# A nanobody on SecB: reading the interface one mutation at a time

## The starting pose

The target is SecB, the preprotein translocase subunit from Eubacteriales, a chaperone that helps bacteria export proteins. The binder is a nanobody, numbered sequentially along the chain.

Target, SecB: MEQDKELYNEFIKTVELQDIVLGELEIRRAKAPLSGTLSFDLSPNFTLTERTEDRLTATAEFDLKVHEGNNEEVFTINAKFIIKYTFSKDVKVTEEIEERFLKTNVPVNSWPYGRELISSLTTRMGYPSLVIGTFKVF

Binder, starting design: QVQLQESGGGLVQPGGSLRLSCAASGSITNINILGWYRQVPGKERELVATITRGRWVQFADSARGRFTISRGNAKNTVYLQMNNLKPEDTAVYYCWSEIYLDGYVETWGQGTQVTVSS

Folding the sequences together gives this model.
């Protein structure tokens, strides 16, 4: 809607990304590396963990599950990034604005961090580097 | 800078098989991911399968177990083997790539029709 779009644009103009840090990382290996083709499923999840009158904290979770060709689990990586933002106290942040922010800006800001971490970790684990695709908004 | 050309579509009966091919040309060293999306008229394009430079594969749930994806010897051809085809697999299948130029960009083929009908 036109009013919602304008309110979101006013909010976004005041948003500043303050920090992105790795909050949690879990790696679990179920079986030894294989010589065959590996498949993966990536399940990203973005949640609001704190909001004040001028601050917003989100969590970006990257849940990677790797299987060999018959769906047998090989390893998993679960990473959670903490993303901190500030915004103007003069802008009213509605539930709708929060939802849109979590579905658009938070993924866009955090995706490169998840992408790099997965690439570096798969390499360190003895696999070819896994470079996941870009974040897609449908 | 990368061009994608699909082939292998056509009409097939339920339970049948088709093999789609996609030849990539141009600046193929910039390709990060190759794969297939499909589109039914009136719906959004949906992922079918992808394969990375390191031979990591990803499948949509609807394709898992029935389809396989591979890269050819020169790594500039990608194949989608579709087995046990169902009427709901009827769609235009697009070869797709993600390439690195000045940033990551998508490239799409022209599409090939797959029709599963008795």
């Amino acid at each position: 809607m036109e009013q919602d779009k304008e309110l979101y644009n006013e909010f976004i103009k005041t948003v500043e990304l303050q920090d992105i840090v790795l909050g949690e990382l879990e790696i679990r290996r179920a079986k030894a590396p294989l010589s065959g083709t590996l498949s993966f499923d990536l399940s990203p999840n973005f949640t609001l963990t704190e909001r004040t009158e001028d601050r917003l904290t989100a969590t970006a979770e990257f849940d990677l599950k790797v299987h060999e060709g018959n769906n047998e689990e090989v390893f998993t990586i679960n990473a959670k990034f903490i993303i901190k933002y500030t915004f103007s106290k003069d802008v009213k942040v509605t539930e709708e604005i929060e939802e849109r922010f979590l579905k658009t800006n938070v993924p866009v800001n955090s995706w490169p961090y998840g992408r790099e971490l997965i690439s570096s970790l798969t390499t360190r684990m003895g696999y070819p580097s896994l470079v996941i695709g870009t974040f897609k908004v449908f | 800078q990368v061009q994608l050309q699909e082939s292998g579509g056509g009409l097939v009966q339920p339970g049948g098989s088709l093999r789609l091919s996609c030849a990539a040309s141009g600046s193929i060293t910039n390709i990060n991911i190759l794969g297939w999306y499909r589109q039914v008229p009136g719906k959004e394009r949906e992922l079918v399968a992808t394969i990375t430079r390191g031979r990591w594969v990803q499948f949509a749930d609807s394709a898992r177990g029935r389809f396989t994806i591979s890269r050819g010897n020169a790594k500039n051809t990608v194949y989608l083997q579709m087995n046990n085809l169902k009427p709901e697999d009827t769609a235009v299948y697009y070869c797709w790539s993600e390439i690195y130029l000045d940033g990551y960009v998508e490239t799409w083929g022209q599409g090939t029709q797959v029709t599963v009908s008795s």

The complexes described here are computer models, and each verdict on binding is read from those models; nothing has been measured.

In the starting pose, the nanobody's CDR2 lies against the target strand that runs from T37 to L42. Binder W56 is the centerpiece: it packs on target L38, F40, V66, F75, T122, Y127 and L130, and hydrogen-bonds to the backbone of P128. Next to it, binder V57 pairs backbone to backbone with L38 and F40 while its side chain packs on T37 and S39. Binder Q58 packs on F40, and framework R64 forms a salt bridge with D41.

CDR3 covers a more polar area. Binder E98 forms a salt bridge with target R115, hydrogen-bonds to T134 and to its backbone, and packs on G133 and T134. Binder Y104 packs on R115 and T134, and E106 forms a salt bridge with K136. From CDR1, N32 packs on V131.

This design is the first incumbent. Each variant is built on the incumbent of the moment, and replaces it only if its predicted binding is better.

## The greasy patch under position 56

The first variant is W56V/Y104N. It changes the large aromatic at the center of CDR2, with all the contacts just listed, and the CDR3 tyrosine that packs on target R115 and T134. So, W56V/Y104N versus the incumbent: the variant is predicted to bind much more weakly. The model finds no dependable placement for it, so there are no new contacts to read. Valine is far smaller than tryptophan and probably leaves much of the patch unfilled, though the pair doesn't separate the two mutations. The starting design stays.

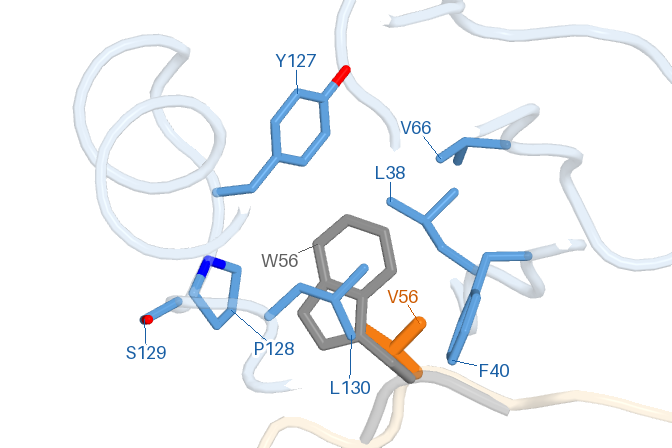
Close-up of W56V laid onto the earlier design's pose, with the old side chain in gray, the new one in orange and target residues including L38, F40, V66 and L130 in blue. Throughout, dashed lines are the polar contacts of just the one model drawn; a bond that most other predictions lack is treated as absent in the text.

Next comes W56Y/W96Y. W56 is the same central residue; W96, in CDR3, only grazes target K136. On the matter of W56Y/W96Y, predicted binding improves. Y56 still packs on L38, F40, V66, F75 and L130 and keeps the hydrogen bond to the backbone of P128, giving up T122 and Y127 but adding S129. Y96 now packs on K136 and hydrogen-bonds to it. Tyrosine is both aromatic and polar, which plausibly suits a greasy patch with polar edges, but the two mutations can't be credited separately. Both carry forward.

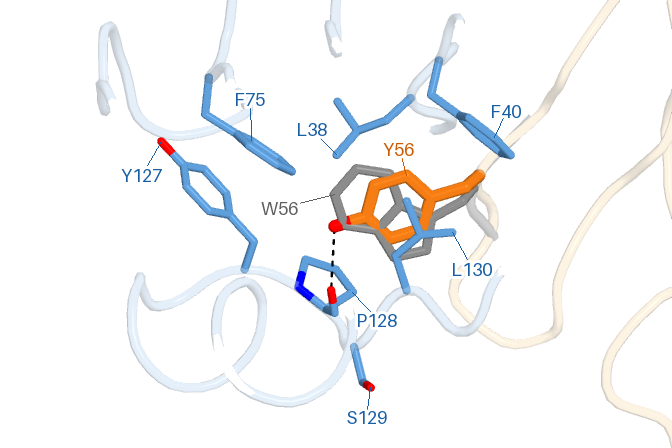
Close-up of W56Y with target residues L38, F40, F75, Y127, P128, S129 and L130.

The variant R55H/Y56H alters two neighbors in CDR2. R55 pairs backbone to backbone with target L38, and Y56 holds the patch. Against the incumbent, R55H/Y56H loses heavily on predicted affinity. Again the model offers no trustworthy pose, so the new contacts are unknown. Histidine is smaller and more polar than tyrosine, which may suit the greasy patch poorly. The incumbent is unchanged.

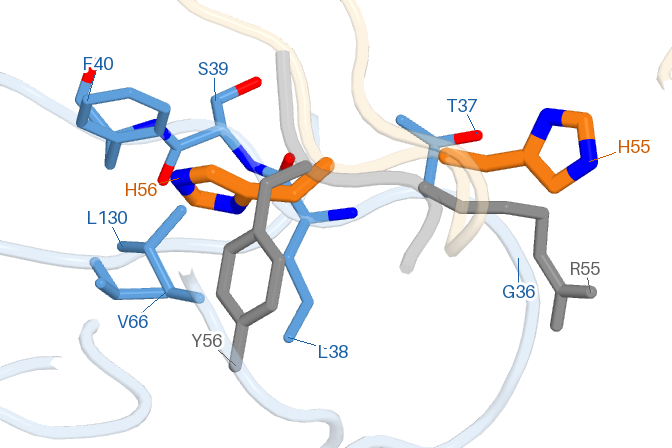
Close-up of Y56H and R55H laid onto the earlier design's pose, with target residues including T37, L38, F40, V66 and L130.

## Position 104 and its partners in CDR2

In F59L/Y104N, F59 is a CDR2 residue with no steady contact to the target, while Y104 packs on target R115 and T134. Comment attached to F59L/Y104N: the pair seems not to matter for predicted binding. L59 just grazes D41, N104 loses its hold on R115 and T134, and V57 no longer packs on T37 and S39. Why those losses cost nothing overall isn't clear from the contacts. With no gain, neither mutation is kept.

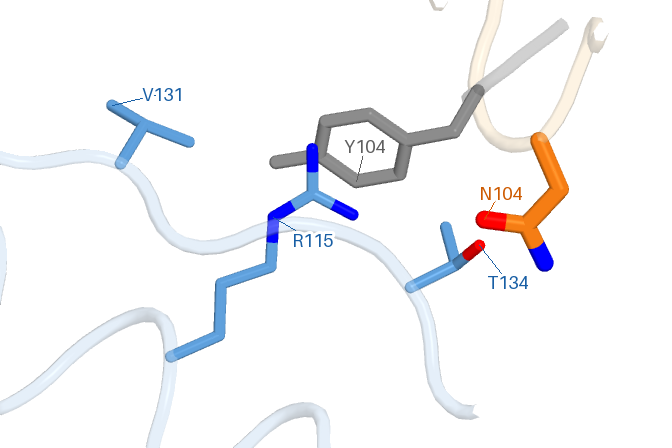
Close-up of Y104N with target residues R115, V131 and T134.

Y56S/Y104K returns to the central tyrosine, which packs across the patch and bonds to the backbone of P128, and swaps Y104 for a lysine. Y56S/Y104K in the binder is expected to lower affinity for the target by a large margin. No reliable pose emerges. Serine is too small and polar to replace the aromatic packing, and lysine would bring positive charge to a site beside R115; either could contribute. The incumbent stands.

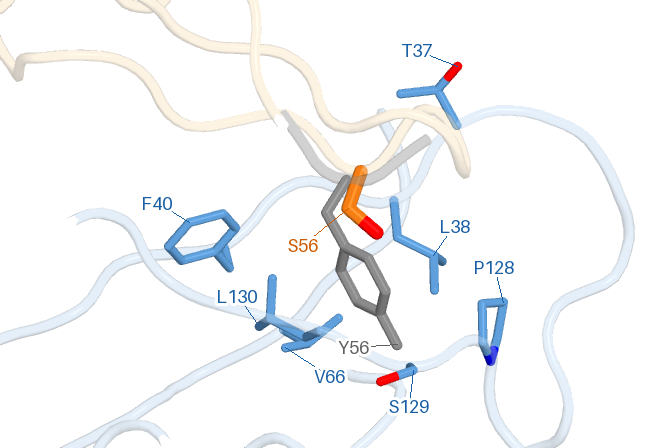
Close-up of Y56S laid onto the earlier design's pose, with target residues including L38, F40, V66, P128 and L130.

Y56M/Y104F tries a long, flexible side chain at 56 and removes only the hydroxyl at 104. The old residues are the same two tyrosines. So, Y56M/Y104F versus the incumbent: the variant is predicted to bind more weakly. M56 still packs on L38, F40, V66, P128 and L130, but loses F75, S129 and the hydrogen bond to the backbone of P128. F104 keeps its packing on R115 and T134. The lost hydrogen bond is a likely contributor, since methionine's side chain is a poor substitute for tyrosine's polar group. The incumbent remains.

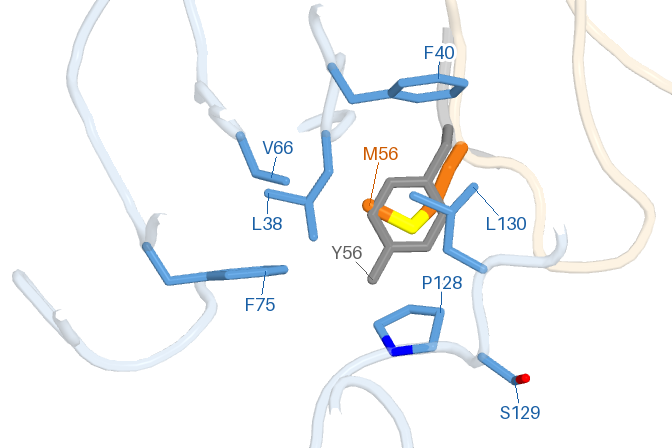
Close-up of Y56M with target residues L38, F40, V66, F75, P128, S129 and L130.

## The strand edge and the CDR3 flank

V57L stands alone. V57 packs on target T37 and S39 and pairs through its backbone with L38 and F40. On the matter of V57L, predicted binding improves. L57 keeps every one of those contacts, and N32 regains its packing on V131, while R55 loses its backbone pairing with L38. Leucine's larger hydrophobic side chain may simply cover the strand better. Because this is a single mutation, the gain belongs to it, and L57 joins the incumbent.

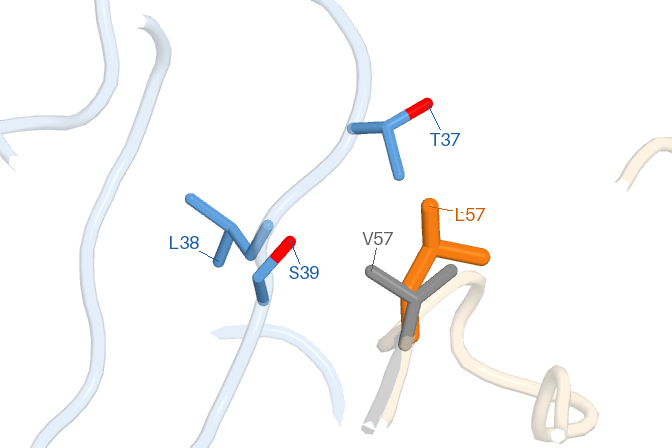
Close-up of V57L with target residues T37, L38 and S39.

Y96G/Y104F works on CDR3. Y96 packs on and hydrogen-bonds to target K136; Y104 now hydrogen-bonds to R115 as well as packing on R115 and T134. Against the incumbent, Y96G/Y104F loses heavily on predicted affinity. G96 has no steady contact, F104 packs only on T134, and framework Y37 lets go of F138. Glycine has no side chain with which to hold K136, a plausible part of the loss, though the pair leaves the shares unsettled. Neither mutation is kept.

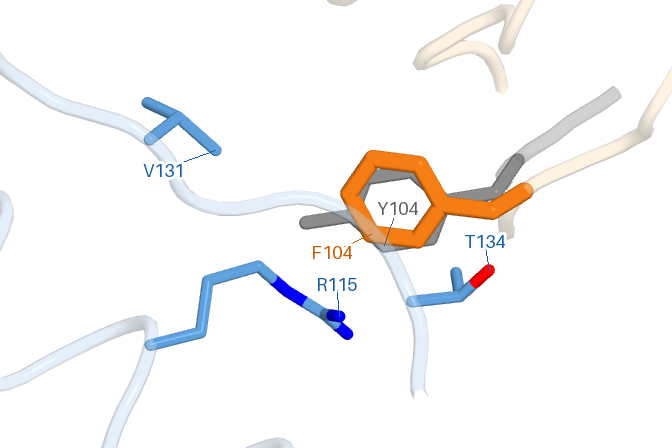
Close-up of Y104F with target residues R115, V131 and T134.

R55G/Y104I removes the side chain at 55, which only skims T37 and L38, and replaces Y104, with its contacts to R115 and T134, by an aliphatic residue. Comment attached to R55G/Y104I: the pair seems to help predicted binding. G55 skims the same two residues, I104 packs on T134 alone, and E106 stops packing on K136. The listed contacts shrink, so they don't explain the gain. Both mutations carry forward.

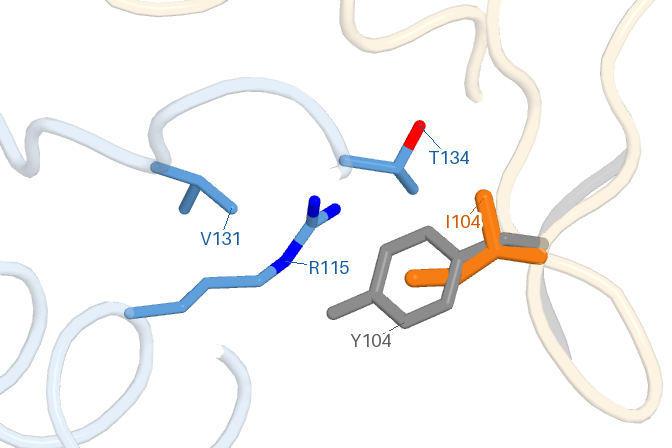
Close-up of Y104I with target residues R115, V131 and T134.

## CDR2 against the patch, CDR3 against K136

G55E/Y56P places an acid where G55 skims T37 and L38, and a proline where Y56 packs on L38, F40, V66, P128 and L130 and bonds to the backbone of P128. G55E/Y56P in the binder is expected to lower affinity for the target, and by a lot. The model settles on no convincing pose. Proline has neither an aromatic ring nor a polar side-chain group, so it probably can't do tyrosine's job. The incumbent holds.

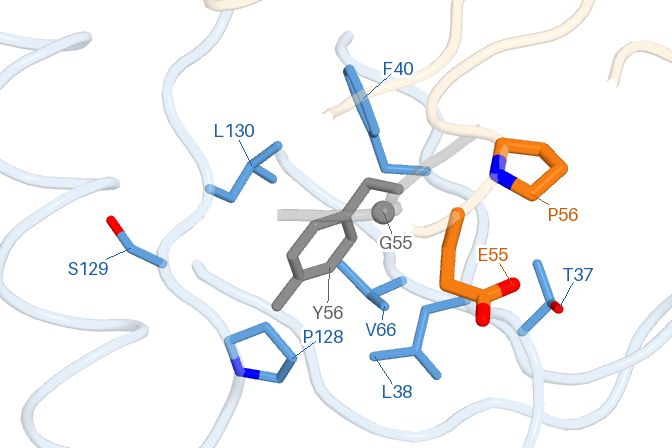
Close-up of Y56P and G55E laid onto the earlier design's pose, with target residues including T37, L38, F40, V66 and L130.

T52I/Y56W brings tryptophan back to 56 and changes T52, which lightly touches target F40, L130 and V131. So, T52I/Y56W versus the incumbent: the variant is predicted to bind more weakly. Yet W56 keeps all of Y56's contacts and adds F75, T122 and Y127, and I52 packs on F40 and L130. Elsewhere, N32 loses V131, I33 loses G133, and binder D61 ends up near target D41. That meeting of like charges may offset some of the added packing. The incumbent is kept.

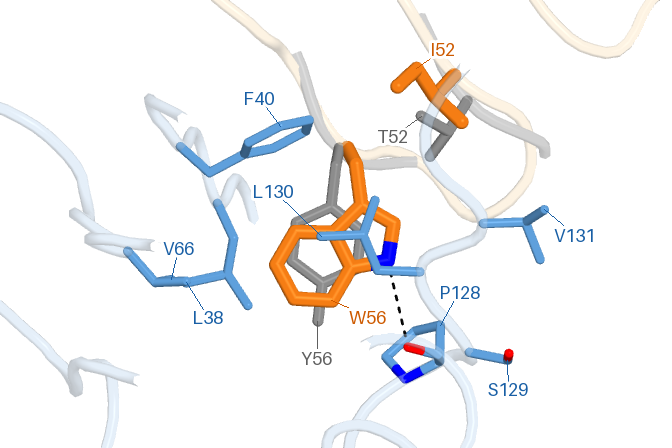
Close-up of Y56W and T52I with target residues L38, F40, V66, P128, S129, L130 and V131.

Y96D is another single mutation, at the tyrosine that packs on and hydrogen-bonds to K136. On the matter of Y96D, predicted binding is essentially unaffected. D96 forms a salt bridge with K136, while N32 loses its bond to the backbone of V131 and E106 its bond to T134. An acid suits a lysine, so one favorable interaction has probably replaced another. Y96 stays.

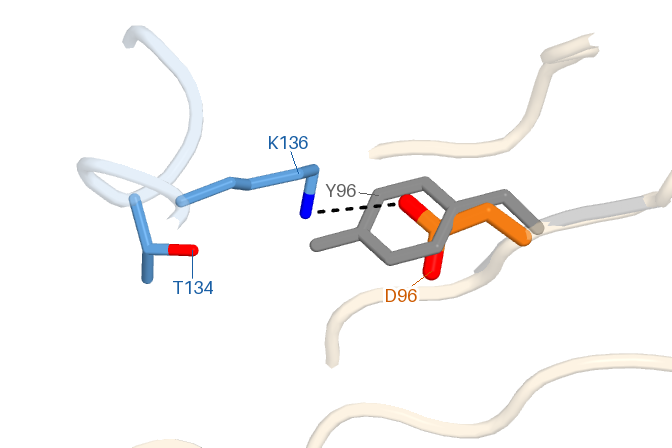
Close-up of Y96D with target residues T134 and K136.

L57T/Y100F tests the strand edge again, where L57 packs on T37 and S39 and pairs with L38 and F40, together with Y100, which packs on V131. Against the incumbent, L57T/Y100F loses heavily on predicted affinity. T57 keeps the backbone pairing but drops the side-chain packing; F100 still packs on V131. Threonine's smaller, more polar side chain is a reasonable suspect, but not a proven one. The incumbent is unchanged.

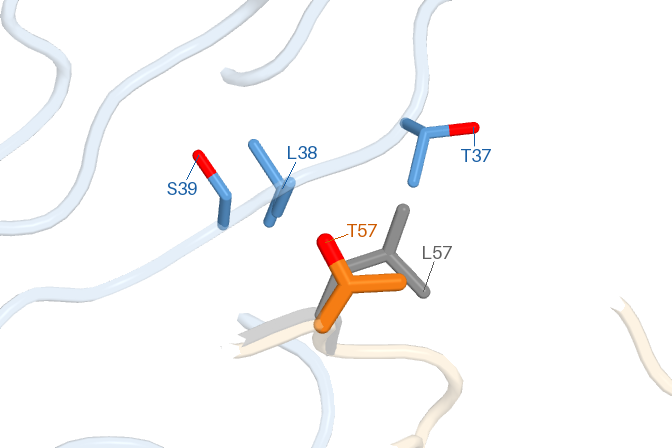
Close-up of L57T with target residues T37, L38 and S39.

## The P128–S129 loop and the charged cluster

In G54E/Y100D, G54 lightly touches target P128 and S129, and Y100 packs on V131. Comment attached to G54E/Y100D: the pair seems to help predicted binding. E54 now packs on P128 and S129. D100 trades V131 for a light touch on R115, and E106 loses its salt bridge with K136. The longer side chain at 54 offers the loop more surface, which may help, but the credit is shared. Both mutations enter the incumbent.

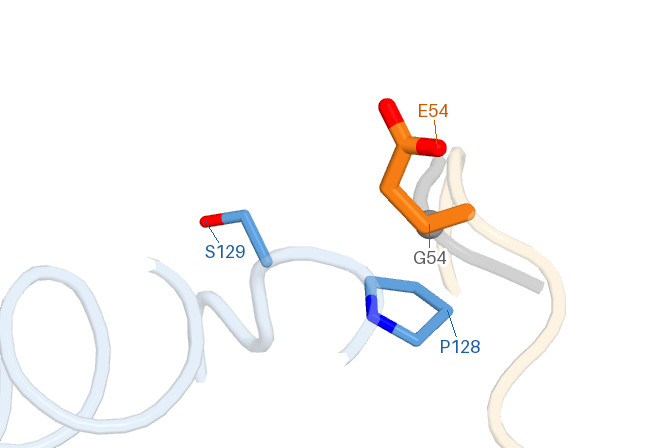
Close-up of G54E with target residues P128 and S129.

E54R/E98P reverses the charge at 54, where E54 packs on P128 and S129, and removes the acid at 98. E98 now bridges both R115 and K136, packs on G133 and T134, and hydrogen-bonds to T134 and its backbone. E54R/E98P in the binder is expected to lower affinity for the target substantially. R54 and P98 make only light contact, I104 loses T134 and W108 loses F138, though E106 regains its salt bridge with K136. Proline carries no charge to pair with R115 and K136, a likely source of much of the loss. Neither mutation is kept.

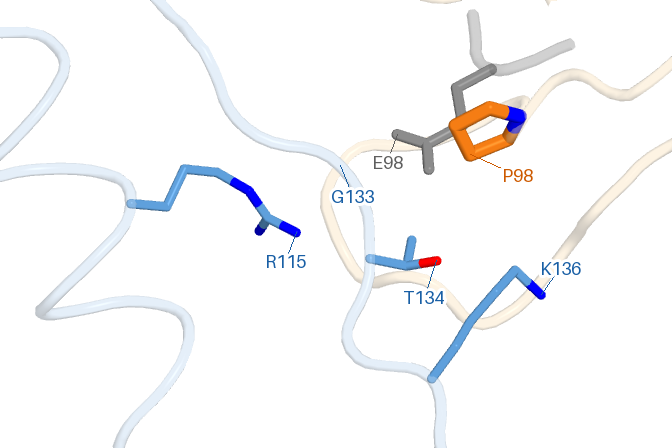
Close-up of E98P with target residues R115, G133, T134 and K136.

E54I/G55M puts two hydrophobic side chains side by side, replacing E54 on P128 and S129 and G55 near T37 and L38. So, E54I/G55M versus the incumbent: the variant is predicted to bind far more weakly. Its pose is too uncertain to interpret, so the contacts give no reason. The incumbent stays.

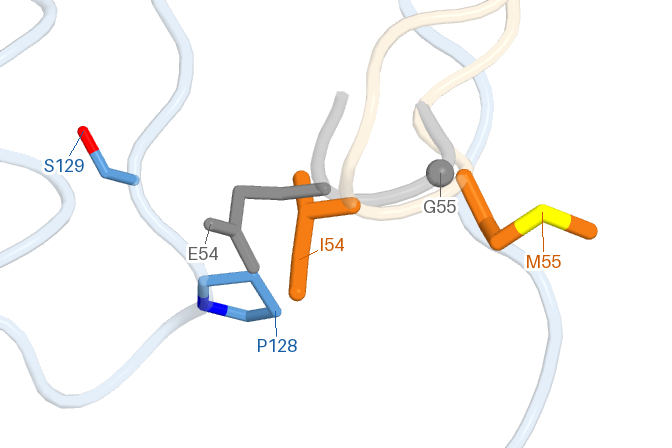
Close-up of E54I and G55M laid onto the earlier design's pose, with target residues P128 and S129.

## The final complex

The best design overall is the one that took on G54E/Y100D. Relative to the start it carries G54E, R55G, W56Y, V57L, W96Y, Y100D and Y104I, and its predicted binding is far better.

Binder, final design: QVQLQESGGGLVQPGGSLRLSCAASGSITNINILGWYRQVPGKERELVATITREGYLQFADSARGRFTISRGNAKNTVYLQMNNLKPEDTAVYYCYSEIDLDGIVETWGQGTQVTVSS

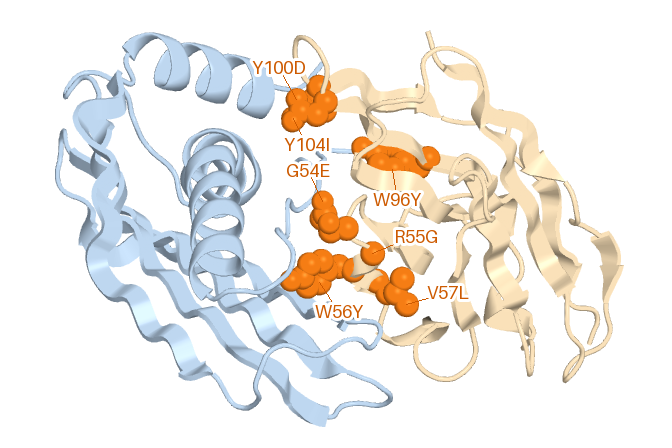
The whole final complex, with the target in pale blue, the binder in pale orange and the side chains that differ from the start as orange spheres.

## What this target wants from a binder

The predictions favor a large aromatic with a polar group at binder position 56, set against target L38, F40, V66 and L130 and bonded to the backbone of P128. Tyrosine serves best here. Valine, histidine, serine, methionine and proline all appear in weaker variants, and so does a return to tryptophan, though each came with a second mutation.

Beside it, position 57 favors a hydrophobic side chain along T37 and S39. Leucine over valine is the clearest lesson, because it was tested alone; threonine looks risky. Position 55 does well as glycine, while histidine, glutamate and methionine there appear only in much weaker pairs. Glutamate at 54 looks useful against P128 and S129, with arginine and isoleucine less promising, again only from pairs.

Around R115 and K136, the predictions favor acids and hydrogen-bonding groups. E98 is the central residue and is best left alone. Position 96 can be tyrosine or aspartate, but glycine gives up the contact with K136. Position 104 is more forgiving: isoleucine sits in the best design, and asparagine was neutral alongside F59L. R64 answers D41 in the final model, so extra negative charge near D41 is best avoided.

More contacts did not always mean a better prediction, so a new side chain is best judged by how the whole interface responds.